Biochemist: A histidine sits between a lysine and an arginine on one helix of our target, the PTS sugar transporter subunit IIB from Lactobacillaceae. The target's sequence is: MIKVLFVCSQGMSSAIAEKALVDEAKKESVELDANAVSTQLVEKALDTNQYQVLLVAPQIKHRYPIMKQYADAHNIPAVQIEPMAYSPLGGKKLLKEVHDALK

The binder is a nanobody, starting as: QVKLEESGGGLVQAGGSLRLSCAASGSTSGIDTVGWFRQAPGKEREFVADIIIGDGETYYADSVKGRFTIYRDNYKNTVYLQMNSLKPEDTAVYYCNASVIFPFSDYWGQGTQVTVSS

Structural biologist: Every structure and outcome here is a computed prediction, untested by experiment. Each variant is built on, and compared with, the best design so far, our baseline.

Biochemist: What's the verdict on S99T, I101G and F102Y, all in the binder's CDR3?

Structural biologist: Very favourable: predicted binding improves greatly, and this becomes the baseline. The start has no reliable placement on the target. Now T99 rests against the target's Q59 and hydrogen-bonds to its backbone, the G101 backbone bonds to that same glutamine, and Y102 lies against target S87 and P88. No single mutation can take the credit.

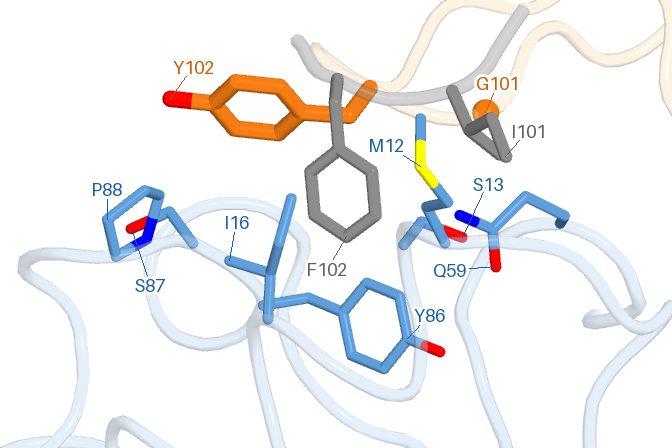
F102Y and I101G near target Q59, S87 and P88, with old side chains gray, new ones orange and target residues blue. These views use one predicted model apiece and draw its polar contacts as dashes; some don't hold up in repeat predictions, and the text doesn't count them.

Biochemist: Do T33S, E57Q and F104K, one in each CDR, cost us anything?

Structural biologist: Yes, much of the predicted binding is lost, along with any dependable docking. In the baseline, T33 only grazes the target, E57 forms a salt bridge with target R63, and F104 covers target P58, Q59, K61 and P83. Making the binder more positive beside this basic patch may be the trouble.

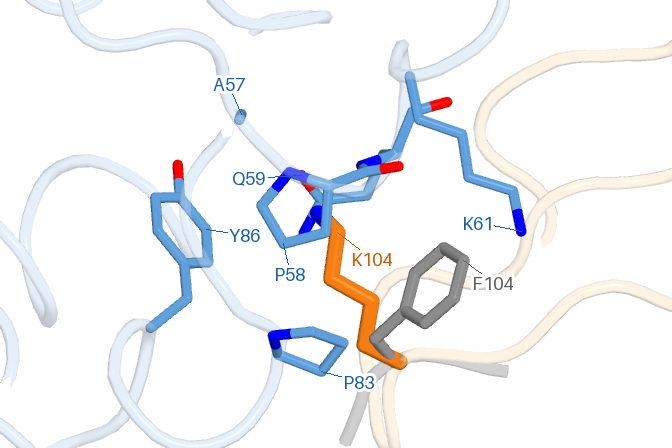
F104K, laid onto the earlier design's pose, near target P58, Q59, K61 and P83.

Biochemist: How does binding shift, if at all, with I52V in CDR2?

Structural biologist: It shifts downward in the prediction. Isoleucine reaches both S9 and R63 of the target, whereas valine keeps only S9. The missing carbon probably supplies the reach to the arginine.

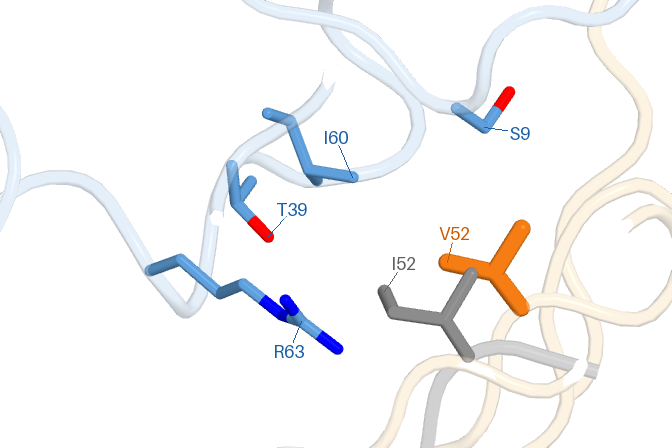
I52V beside target S9 and R63.

Biochemist: What does T33V in CDR1 do to the strength of the complex?

Structural biologist: Strengthens it, as modelled, so we carry it forward. Threonine merely brushes target Q59 and I60. Valine settles against Q59, and the binder's D32 gains a hydrogen bond to that glutamine. Swapping a hydroxyl for a methyl seems to improve the fit at nearly the same size.

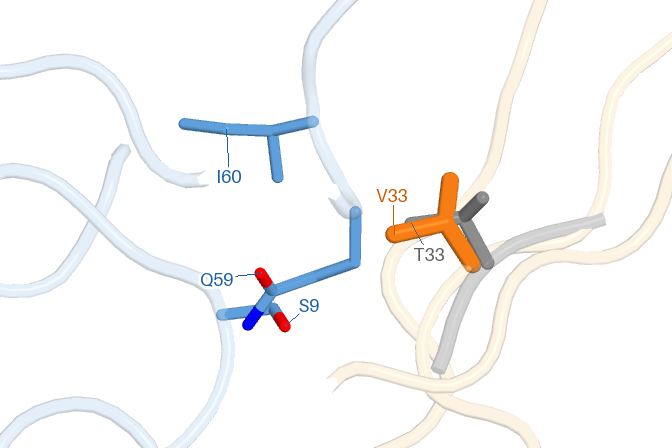
T33V beside target S9, Q59 and I60.

Biochemist: What's the verdict on N97D in CDR3?

Structural biologist: Unfavourable, with weaker predicted binding. Asparagine hydrogen-bonds to target H62, which aspartate hardly meets. The binder's T99 also loses its bond to the target's Q59 backbone. The amide can donate a hydrogen bond and the carboxylate cannot, which may matter here.

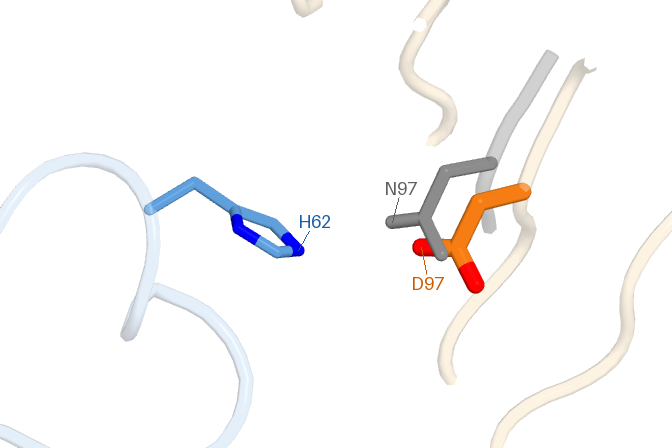
N97D beside target H62.

Biochemist: Does Y102H in CDR3 cost us anything?

Structural biologist: Yes, computed binding drops. In this baseline, tyrosine spans target I16, S87 and P88, and the smaller histidine gives up S87. Other contacts are both gained and lost, but I suspect the tyrosine ring covers this patch better.

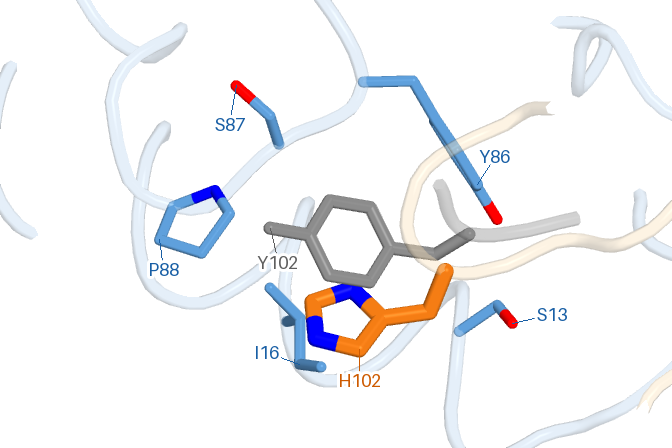
Y102H near target I16, S87 and P88.

Biochemist: Can you tell me how binding shifts with D55N in CDR2?

Structural biologist: It's predicted to shift sharply downward. Aspartate sits against target Q40 and hydrogen-bonds to it, while asparagine only skims it. Elsewhere, the binder's D50, T99 and F104 lose contacts. Since the shape hardly changes, the carboxylate's charge or bonding pattern is probably what counts.

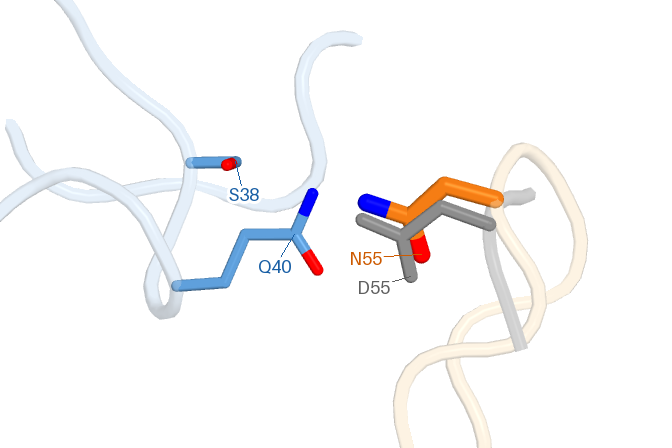
D55N near target S38 and Q40.

Biochemist: What do D32Y, E57Y and N97T, spread across the CDRs, do to the complex?

Structural biologist: Weaken it severely in the prediction, leaving no trustworthy arrangement. All the old residues make hydrogen bonds: D32 to target S9 and Q59, E57 to target T39, Q40 and R63, and N97 to target H62. Lost charge and added bulk are both plausible causes, but I can't separate them.

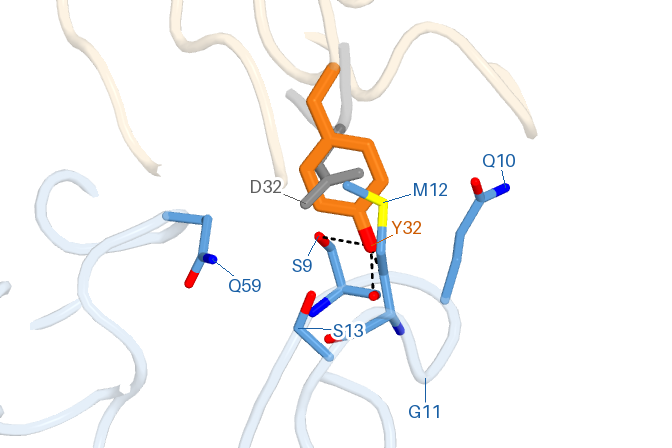
D32Y near target S9, Q10 and Q59.

Biochemist: What's the verdict on E57V, T58D and Y59E in CDR2?

Structural biologist: Very unfavourable, with much weaker expected binding. V57 keeps its backbone bond to target R63 but loses the salt bridge, plus the hydrogen bonds to target T39 and Q40. Binder position 58 stays peripheral, and 59 still meets target R63 and I66. I suspect the lost E57 network, though this variant doesn't isolate it.

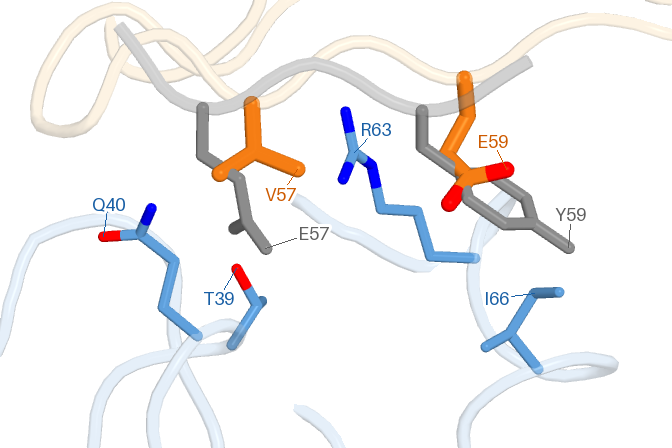
E57V and Y59E near target T39, Q40, R63 and I66.

Biochemist: Does Y59E alone cost us anything?

Structural biologist: Yes, predicted binding falls, though less steeply, suggesting that E57V, T58D or both add harm. Glutamate lies against target R63 and I66 just as tyrosine does, but the binder's F47 loses contact with target H62. A ring probably suits the isoleucine and the arginine's hydrocarbon stem better.

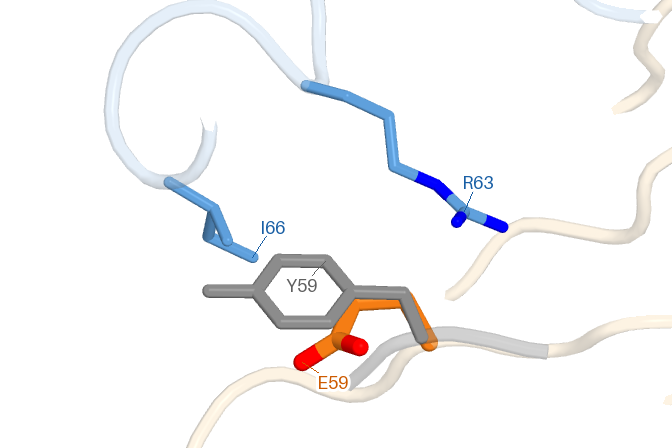
Y59E beside target R63 and I66.

Biochemist: How does binding shift with D55L in CDR2?

Structural biologist: Downward, as computed. Leucine gives up the hydrogen bond to target Q40 and only grazes target S9, S38 and T39. That again argues for the carboxylate, although the contacts don't clearly explain why leucine does less harm than asparagine.

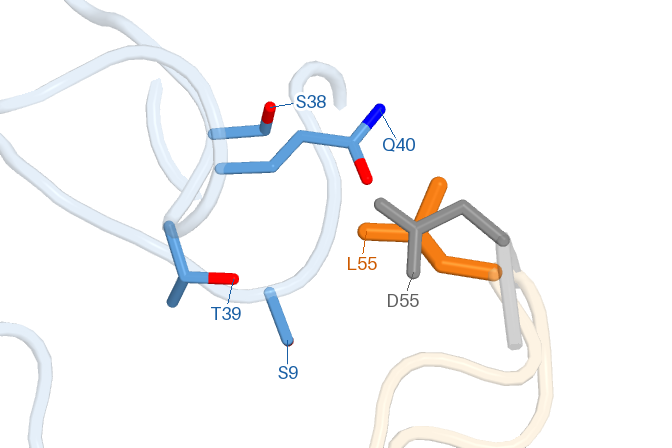
D55L near target S9, S38, T39 and Q40.

Biochemist: What do I52T and Y59F in CDR2, with Y102W in CDR3, do to the complex?

Structural biologist: They're predicted to weaken it greatly, and no convincing binding mode remains. The baseline sets I52 against target S9 and R63, Y59 against target R63 and I66, and Y102 against the patch around target P88. Several packing surfaces change at once, so the blame stays unassigned.

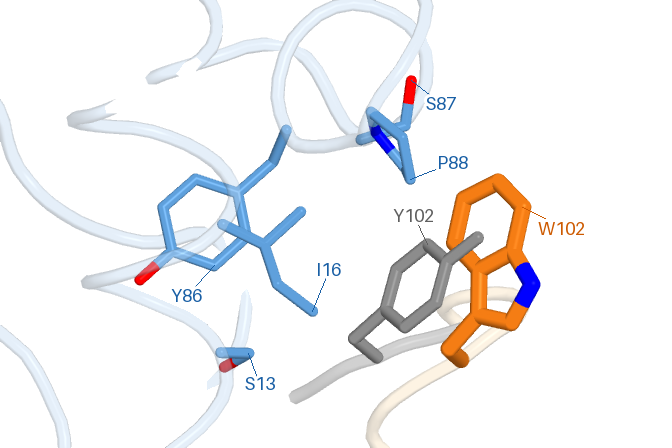
Y102W near target I16, S87 and P88.

Biochemist: What's the verdict on F104E in CDR3?

Structural biologist: Unfavourable: modelled binding weakens. Glutamate keeps target P58 and P83 and gains a salt bridge with target K61. However, it leaves target Q59, and the binder's D32 and V33 also lose interactions there. The new charge pair apparently can't replace the ring's broad coverage.

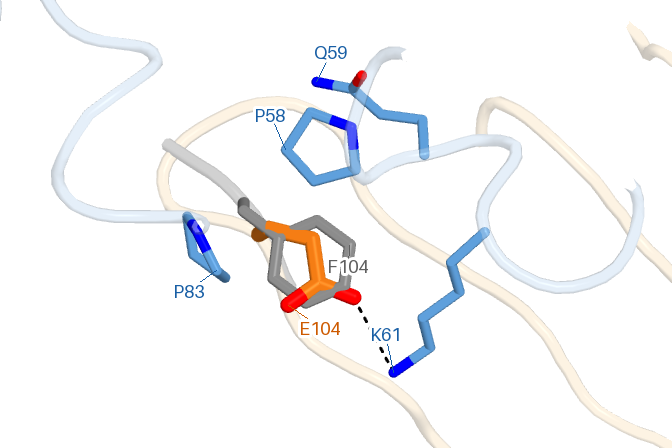
F104E near target P58, Q59, K61 and P83.

Biochemist: Does I52T alone cost us anything?

Structural biologist: Yes, some predicted binding is lost. Threonine scarcely reaches target S9 and R63, where isoleucine sits snugly, and the binder's D50 stops leaning on that arginine. As with valine, the side chain looks too short.

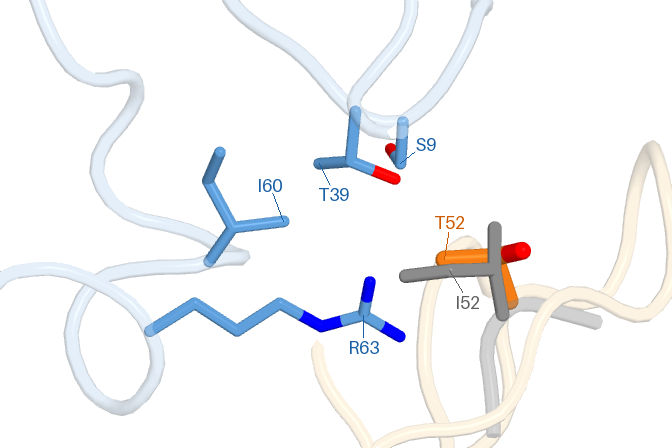
I52T near target S9, T39, I60 and R63.

Biochemist: How does binding shift, if at all, with V33I in CDR1?

Structural biologist: The prediction shifts downward. Isoleucine keeps valine's contact with target Q59 and adds target I60, but the binder's D50 no longer nestles against target R63. Perhaps the extra bulk nudges the interface out of alignment. Touching more residues needn't mean fitting better.

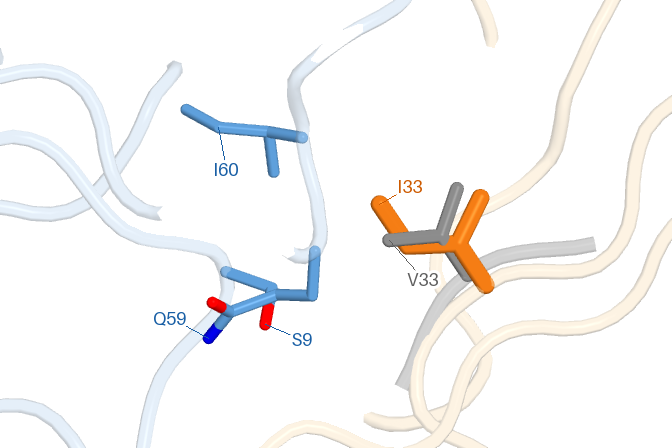
V33I beside target Q59 and I60.

Biochemist: What does D106E in CDR3 do to the strength of the complex?

Structural biologist: Strengthens it, by prediction, making this the new baseline. Glutamate preserves aspartate's salt bridge with target K61 and adds a hydrogen bond to target H62. One more methylene seems to let the same charge serve both neighbours.

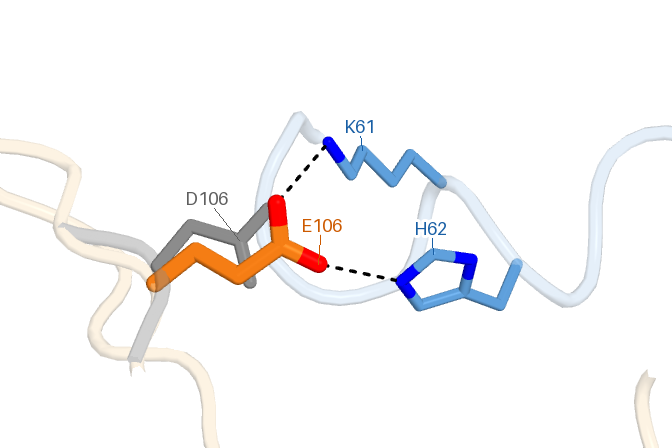
D106E beside target K61 and H62.

Biochemist: What's the verdict on V33K, Y59W and T99I, one per CDR?

Structural biologist: Strongly unfavourable, with far weaker computed binding. K33 only brushes target Q59, where valine fits closely. I99 stays against that glutamine but lacks the hydroxyl to bond with its backbone, and W59 retains target R63 and I66. Disruption around the glutamine is a plausible cause, though no mutation is isolated.

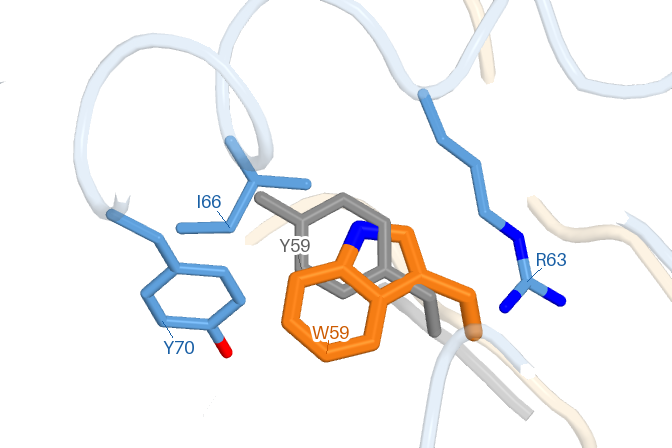
Y59W near target R63, I66 and Y70.

Biochemist: Does Y59E cost us anything now that the binder carries E106?

Structural biologist: Yes, expected binding falls again. Either side chain meets target R63 and I66, so the contacts don't explain it. Still, the preference for tyrosine holds in both backgrounds.

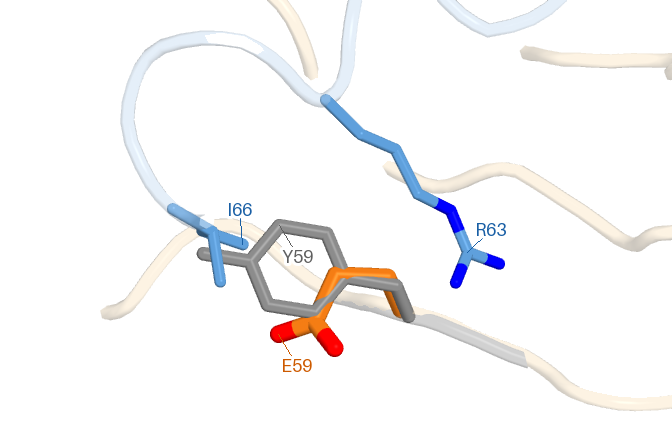
Y59E with target R63 and I66.

Biochemist: How does binding shift with N97P in CDR3?

Structural biologist: Steeply downward, in the prediction. In this baseline N97 only grazes target H62, and proline makes no lasting contact. So small a contact change hardly explains the loss. Proline restricts the backbone and removes its amide hydrogen, which might distort the base of the loop.

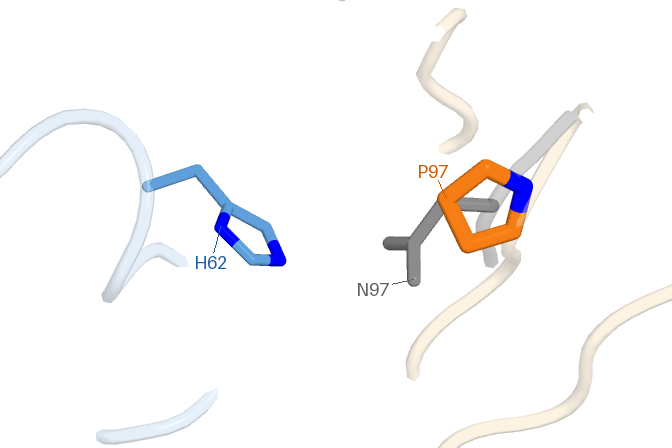
N97P beside target H62.

Biochemist: Which design comes out best overall?

Structural biologist: The one carrying T33V, S99T, I101G, F102Y and D106E. It has a confidently modelled interface and is predicted to bind far better than the start. Its sequence is: QVKLEESGGGLVQAGGSLRLSCAASGSTSGIDVVGWFRQAPGKEREFVADIIIGDGETYYADSVKGRFTIYRDNYKNTVYLQMNSLKPEDTAVYYCNATVGYPFSEYWGQGTQVTVSS

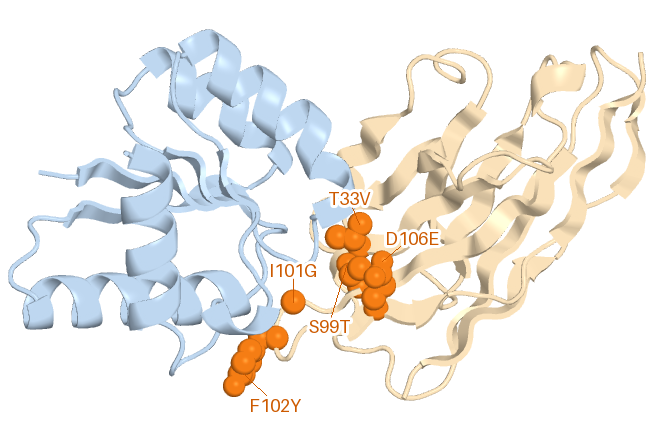
The whole final complex, with the target pale blue, the binder pale orange and side chains that differ from the start as orange spheres.

Biochemist: So what does this target want from a binder?

Structural biologist: The predictions favour acidic side chains around the target's K61, H62 and R63. The binder's E106 is long enough to engage both lysine and histidine, while D50 and E57 pair with the arginine. Framework residues F37 and F47 also lie against the histidine.

Around target Q59, they favour a close fit from compact binder residues: D32, a valine at 33, and T99 with its hydroxyl, which arrives alongside G101. The broader surfaces suit hydrophobic or aromatic side chains: I52 reaching target S9 and R63, Y59 on target R63 and I66, Y102 across target I16, S87 and P88, and F104 over target P58, Q59, K61 and P83.

They also favour keeping the binder's D55 and N97, though neither is prominent in the final interface. On the binder, avoid shortening 52, enlarging 33 beyond valine, putting histidine at 102 or putting proline at 97. And however basic the nearby target residues are, the predictions prefer the rings at binder positions 59 and 104 to glutamate.